Designing a minibinder against the lipoyl-binding domain of a meningococcal H protein

This site mixes exposed hydrophobic side chains with carboxylates along a strand edge and its neighboring loops, so a binder has to cover nonpolar surface without leaving acidic groups buried and unpaired. The target is the lipoyl-binding domain of glycine cleavage system H protein from Neisseria meningitidis serogroup B. All structures and binding outcomes here are predicted by a model, not measured.

Target sequence: TITVGITHHAQELLGDIVFVELPEVGANLAAEEQAGVVESVKAASDVYAPIAGEVVAVNEDLPSAPETANSDPYGAGWFFKLK

Starting binder, 94 residues: SEARELRELIRLVVRLLIRALRDFLEAVNEGRLRQSLEELQRELERRAERALRRIVEEEGLDGFDIEVVMVVYEDGDGRVKVAIRKMRVRRRNQ

A model of the two together, with the target as the first chain:
């Protein structure tokens, strides 16, 4: 099981994040398949699956508090989990 | 599928809304406005409502119910920011 999110560098490049879209639990993703979206005032970025797998969890707190991806990208700002 | 179509509409509406509000959002996020959080929140709501009405008209989305909640908040460092807390799109059945 791996945890997917954005890097500290990516959140710096995006600036203040306004909106996050996550995949659905149960979705089967191919490697490099678009799994979600991050929008900031300055930019939008797609979030891709790094390997093929099934989405087994999503961070349900993140869409209602997208700024967490800026403040804690490696902790509370996680996006989804693949197995 | 209908779920895929609604997801695509959400992405479109979010992008258009951010674009329509860009100058205001930048000013808020960069700390260039002097108003209180409450005043900024009300201004955001007015601008977002106007922009959403324009988007619905221009994109032909009258057949959908669209709910957007945007907030002005203060981060852990005391800086004022904006976020979308909720975005829902549903096809109107009537």
């Amino acid at each position: 099981t791996i945890t997917v999110g954005i890097t500290h560098h990516a959140q710096e490049l995006l600036g203040d994040i306004v909106f996050v879209e996550l995949p659905e639990v149960g979705a089967n993703l191919a490697a490099e398949e678009q799994a979600g979206v991050v929008e900031s005032v300055k930019a939008a970025s797609d979030v891709y699956a790094p390997i093929a797998g099934e989405v087994v969890a999503v961070n349900e707190d993140l869409p209602s508090a997208p700024e967490t991806a800026n403040s804690d990208p490696y902790g509370a700002g996680w996006f989804f989990k693949l197995k | 599928s209908e779920a895929r179509e609604l997801r695509e509409l959400i992405r479109l509406v979010v992008r258009l809304l951010i674009r329509a509000l860009r100058d205001f959002l930048e000013a808020v996020n960069e700390g260039r406005l002097r108003q209180s959080l409450e005043e900024l929140q009300r201004e955001l709501e007015r601008r977002a409502e106007r922009a959403l009405r324009r988007i619905v008209e221009e994109e032909g989305l009258d057949g959908f119910d669209i709910e957007v909640v945007m907030v002005v908040y203060e981060d852990g460092d005391g800086r004022v920011k904006v976020a979308i807390r909720k975005m829902r799109v549903r096809r109107r059945n009537q």

The binder lays its first helix across target F19, E21, V37, E39 and V41, while its second strand pairs with the backbone of target V18. Each candidate is built on the best design so far, the template, and compared with it. Residues belong to the binder unless marked as the target's.

1. L9R+Y73K+A83V. L9 has no stable partner on the target, Y73 lies against target E67, and A83 rests on target P66. The candidate performs about like the template in silico and is not kept. K73 forms a salt bridge with target E67, V83 still meets target P66, and R9 stays uninvolved. Losses elsewhere, including the hydrogen bond from R85 to target S64, may offset the new ion pair.

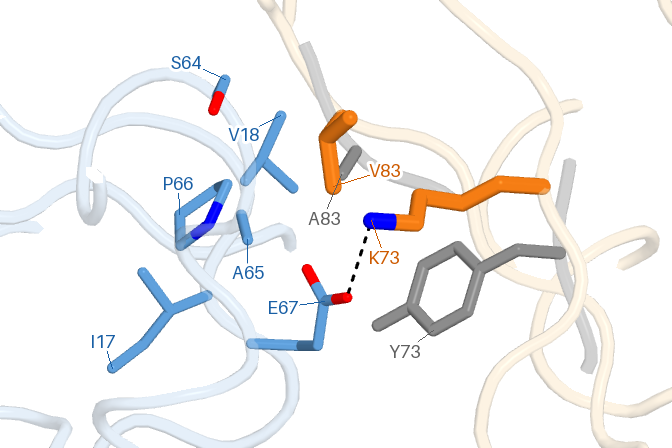
A83V and Y73K near target S64, P66 and E67, with old side chains in gray, new ones in orange and target residues in blue. The close-ups each come from a single predicted structure, whose polar contacts are dashed; the discussion ignores those that don't recur across predictions.

2. I10K. In the first helix, I10 leans on target F19. The edit is computed to be favorable, and this candidate becomes the template. K10 gives up the aromatic ring for a salt bridge with target E21. At this border between nonpolar and acidic surface, a flexible cation appears to be worth more than isoleucine's packing.

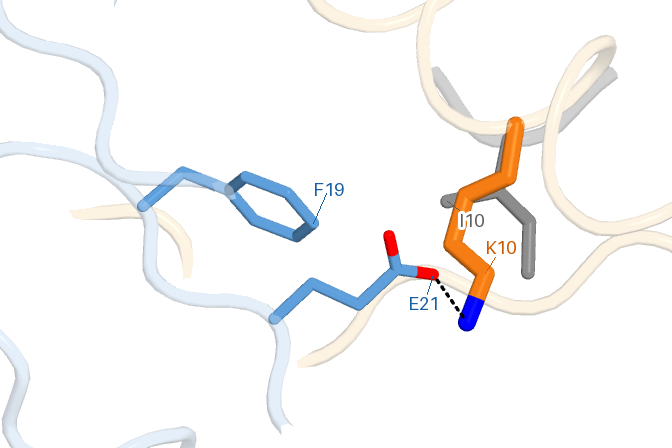
I10K beside target F19 and E21.

3. R11K+A83F+I84W. R11 pairs with target E21 and touches target V37, while A83 meets target P66. I84 makes the backbone hydrogen bond to target V18 and fits against target V18 and F19. This combination underperforms badly in silico and is dropped. The binder can no longer be placed with confidence. Two large rings may crowd the pairing strand, but their effect cannot be separated from that of R11K.

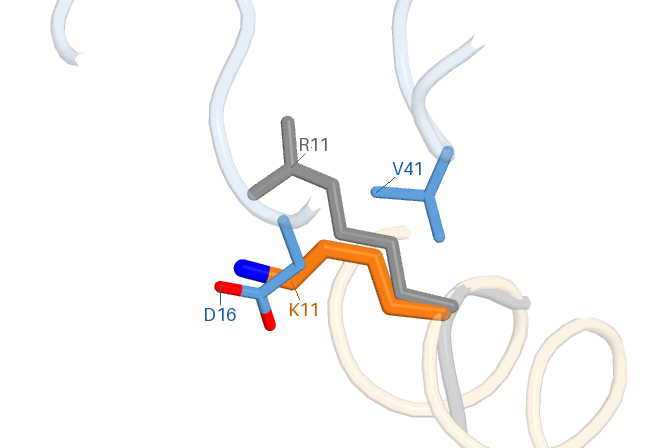
R11K with target D16 and V41, the old binder superimposed on the new pose.

4. R11T+V14Y+I84W. Again the edits replace R11, beside target E21 and V37, and I84, on target V18 and F19; V14 sits in the helix against target F19 and E39. The set is computed to be strongly unfavorable, so the template stands. No reliable binding geometry emerges. Tyrosine and tryptophan may be too bulky for spaces filled by branched aliphatic residues, and threonine cannot replace arginine's charge.

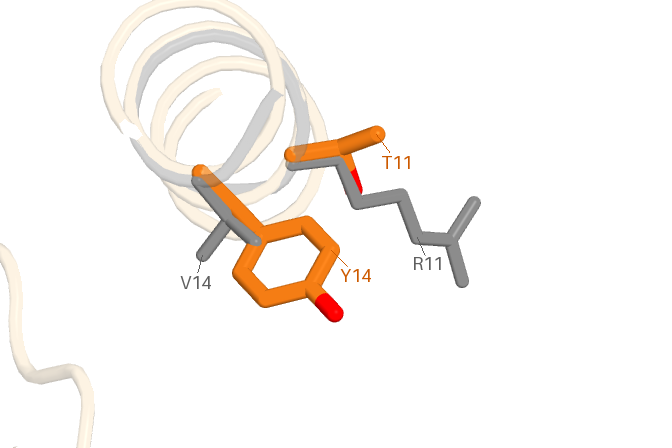
R11T and V14Y, with the old binder overlaid on the new pose.

5. R22L+A83T+I84R. R22 only grazes target V41, whereas A83 covers target P66 and I84 lies on target V18 and F19. In silico the candidate underperforms by a wide margin and is discarded. Its placement is too uncertain for contacts to be read. A charge against the target's hydrophobic strand residues is a plausible cause, though I84R is not tested alone.

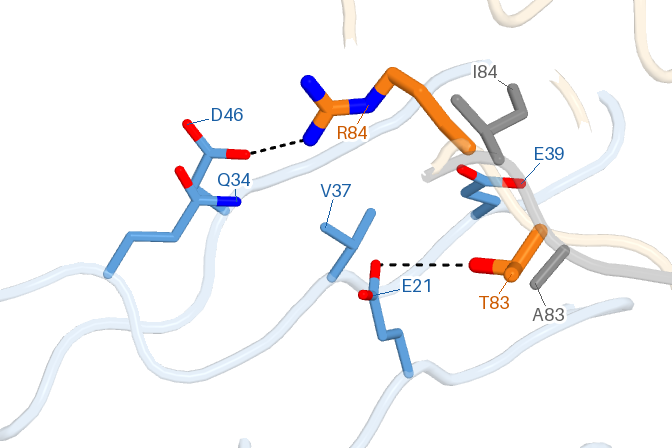
I84R and A83T with target E21, V37, E39 and D46, the old binder superimposed on the new pose.

6. N29F+V56R+M87I. N29, in the first helix, brushes target D16 and V41. V56, in the second helix, is off the interface, and M87, in the second strand, just reaches target F19. The candidate outperforms the template in silico, and all three edits carry forward. F29 now covers target D16, V18 and V41, I87 settles onto target F19, and R56 has no lasting contact. Y73, D75 and K81 gain contacts with target E67, while I84 loses its packing on target V18 but keeps the hydrogen bond. Fuller hydrophobic coverage is the likely benefit, although no single edit can take the credit.

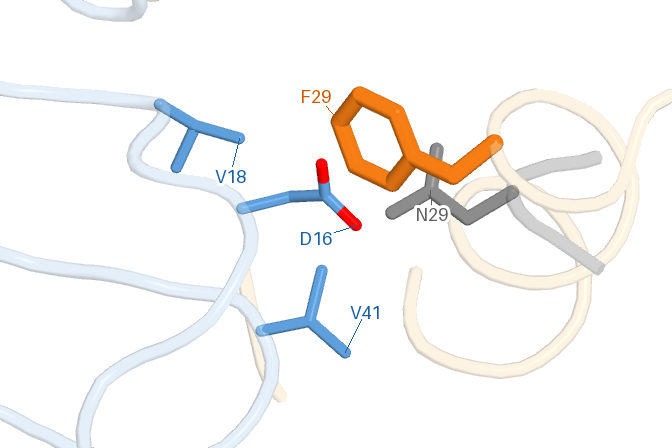
N29F beside target D16, V18 and V41.

7. R11Y. In this template R11 forms a salt bridge with target E21, hydrogen-bonds to target Q34 and touches target V37. The edit is computed to be roughly neutral, and arginine stays. Y11 lies across target F19, E21 and V37 and hydrogen-bonds to that glutamate, so ring packing seems to compensate for the lost charge.

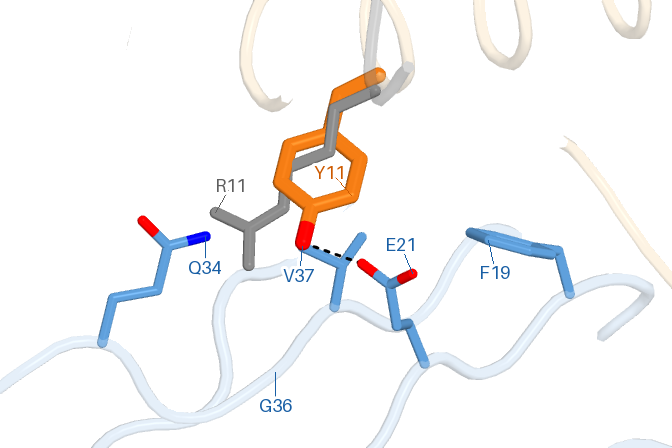
R11Y among target F19, E21, Q34 and V37.

8. V14W+F29R+I84M. V14 contacts target F19 and E39, F29 spans target D16, V18 and V41, and I84 pairs with target V18 while touching target F19. The result is computed to be highly unfavorable, and none of the edits is retained. The model finds no dependable pose. Added bulk, a new charge and a more flexible side chain probably disturb the nonpolar fit, in unknown proportions.

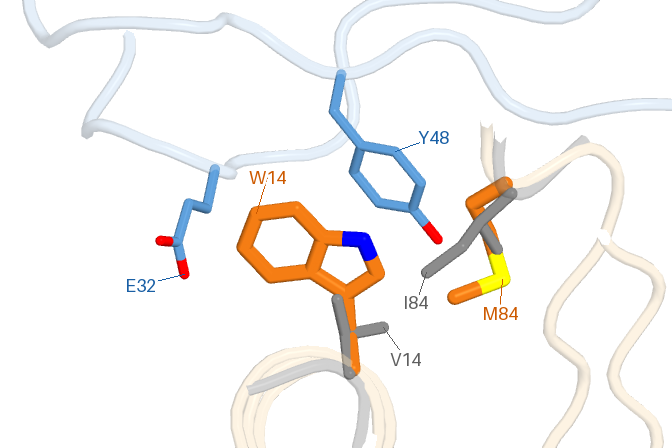
I84M and V14W with target E32 and Y48, the old binder overlaid on the new pose.

9. R15I. From the first helix, R15 forms a salt bridge with target E39, hydrogen-bonds to the backbone of target S40 and A43, and rests against that alanine. The edit underperforms in silico and is rejected. I15 scarcely reaches target E39, and R11 leaves its former partners for target E39 and D46. Isoleucine has neither charge nor side-chain donors, and the shift of R11 apparently does not make up for them.

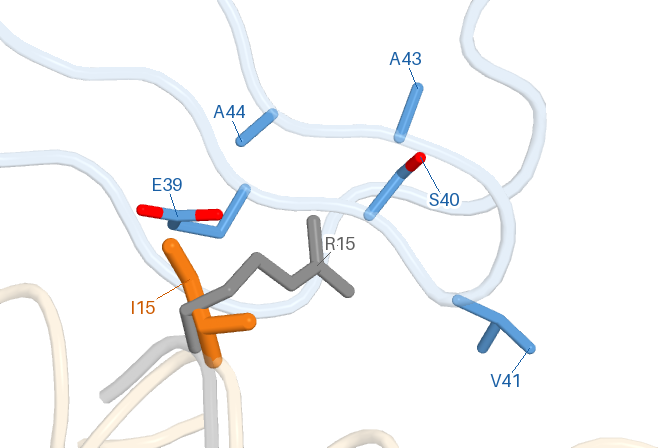
R15I near target E39, S40 and A43.

10. K10I+R15L+F29A. K10 pairs with target E21, R15 engages target E39 and the nearby backbone, and F29 covers target D16, V18 and V41. Together these edits underperform severely in silico, leaving the template unchanged. There is no trustworthy complex to inspect. Candidates 2 and 9 suggest that losing either cation is costly, and removing the ring may add to the damage.

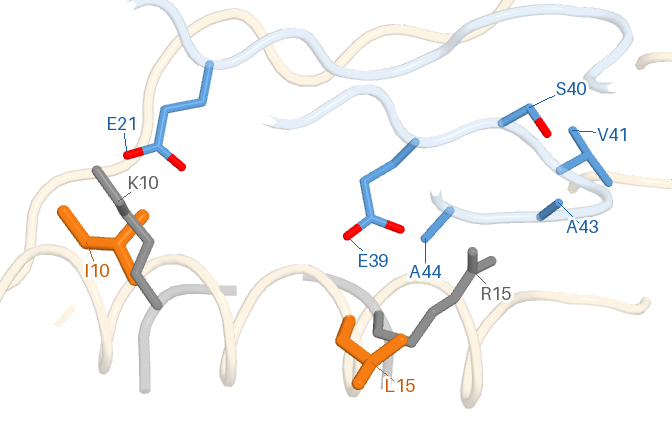
R15L and K10I with target E21, E39, S40 and A43.

11. A83R+I84L+R85T. Along the second strand, A83 touches target P66, I84 meets target V18 and F19, and R85 hydrogen-bonds to the backbone of target S64. This candidate is computed to be unfavorable and is set aside. L84 preserves the strand pairing and the contact with target F19. T85 disengages, but R83 takes over the bond to target S64 while touching target P66. Elsewhere R11 loses target Q34 and K81 loses target E67. With so much preserved, the contacts do not clearly explain the decline.

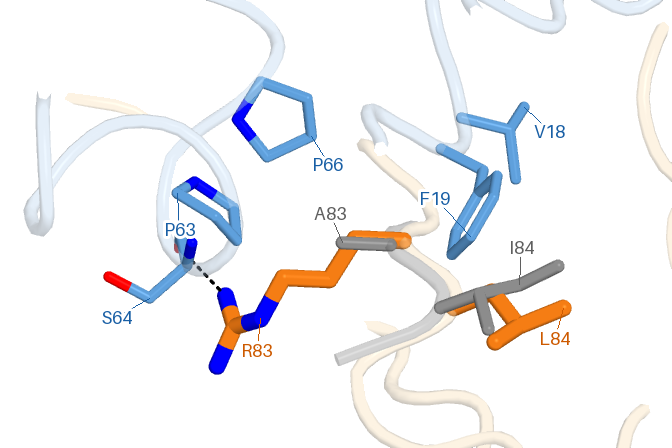
A83R and I84L beside target V18, F19, S64 and P66.

12. R15W+I18L+I87V. R15 holds target E39, S40 and A43, its helical neighbor I18 lies against target V18 and E39, and I87 sits on target F19. In silico the combination underperforms, and the template remains. W15 rests on target A43 and A44 without arginine's polar bonds, L18 keeps only target V18, and V87 still reaches target F19. Losing R15 is a likely contributor, as in candidate 9.

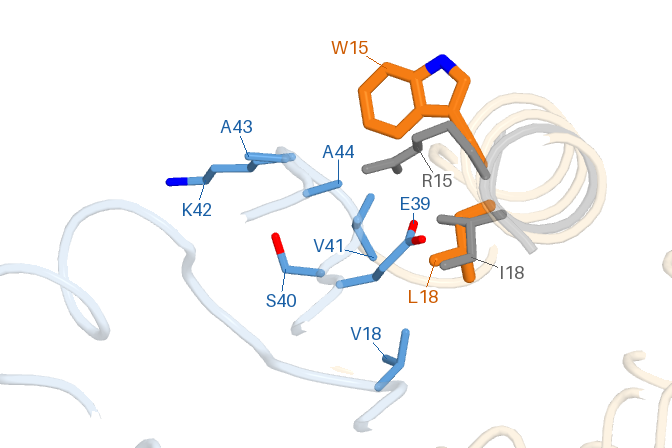
R15W and I18L near target V18, E39, A43 and A44.

13. K86E. K86 belongs to the second strand but makes no persistent target contact. The computed outcome is essentially unchanged, and the edit is not adopted. E86 is equally uninvolved, which probably explains why a charge reversal is tolerated next to an acidic target.

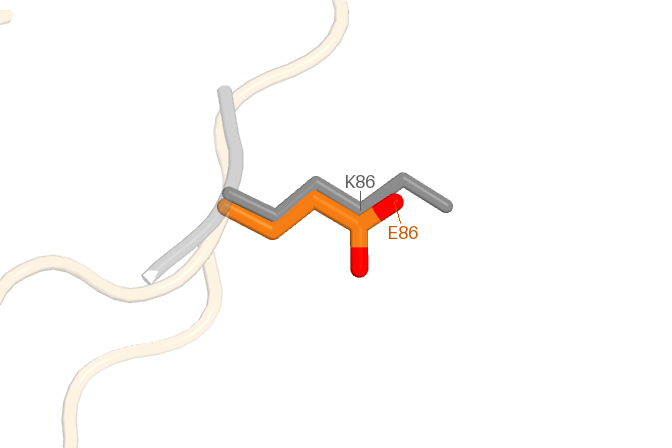
K86E, with no target residue near enough to draw.

14. L33P+A48K+V82I. L33, in a loop, and A48, in the second helix, lie outside the interface, while V82 skims target I17 and V18. The candidate slightly outperforms the template in silico and replaces it. P33 and K48 remain uninvolved, and I82 touches as lightly as valine did. I18 trades target E39 for target V41, and K81 loses its salt bridge to target D16. These contacts offer no clear reason for the small gain.

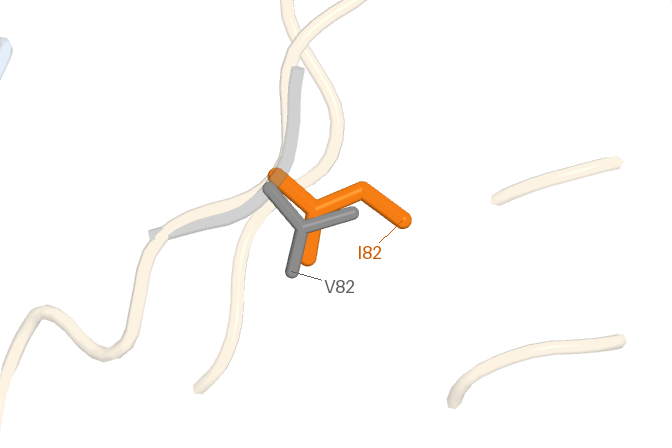
V82I, with no target residue within drawing distance.

Candidate 14 is the best design overall, carrying I10K+N29F+L33P+A48K+V56R+V82I+M87I. It far outperforms the starting binder in silico, although its interface is predicted with only moderate confidence.

Final sequence: SEARELRELKRLVVRLLIRALRDFLEAVFEGRPRQSLEELQRELERRKERALRRIREEEGLDGFDIEVVMVVYEDGDGRVKIAIRKIRVRRRNQ

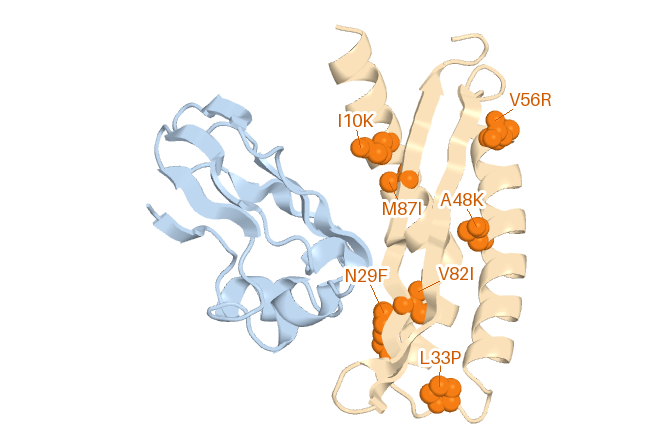
The final complex, with the target in pale blue, the binder in pale orange and side chains that differ from the start as orange spheres.

The predictions favor a hydrophobic center bordered by cations. V14, I84 and I87 cover target F19, while I18 and F29 cover target V18 and V41, with L25 and E26 also meeting target V41. Branched aliphatic side chains suit positions 14, 18, 84 and 87, and an aromatic ring suits 29, though this evidence comes from combined edits. The backbone of residue 84 pairs with target V18, and nearby A83, R85 and Y73 meet target P66, S64 and E67, respectively.

The clearest predicted preferences, each isolated by a single edit, are for lysine over isoleucine at 10, facing target E21, and arginine over isoleucine at 15. R15 engages target E39 in earlier templates, although it is not among the final model's steady contacts. Position 11 accepts either arginine or tyrosine. The predictions argue against hydrophobic replacements at 10 and 15 and, more tentatively, against large rings at 14, bulk or charge at 84, and removing the ring at 29.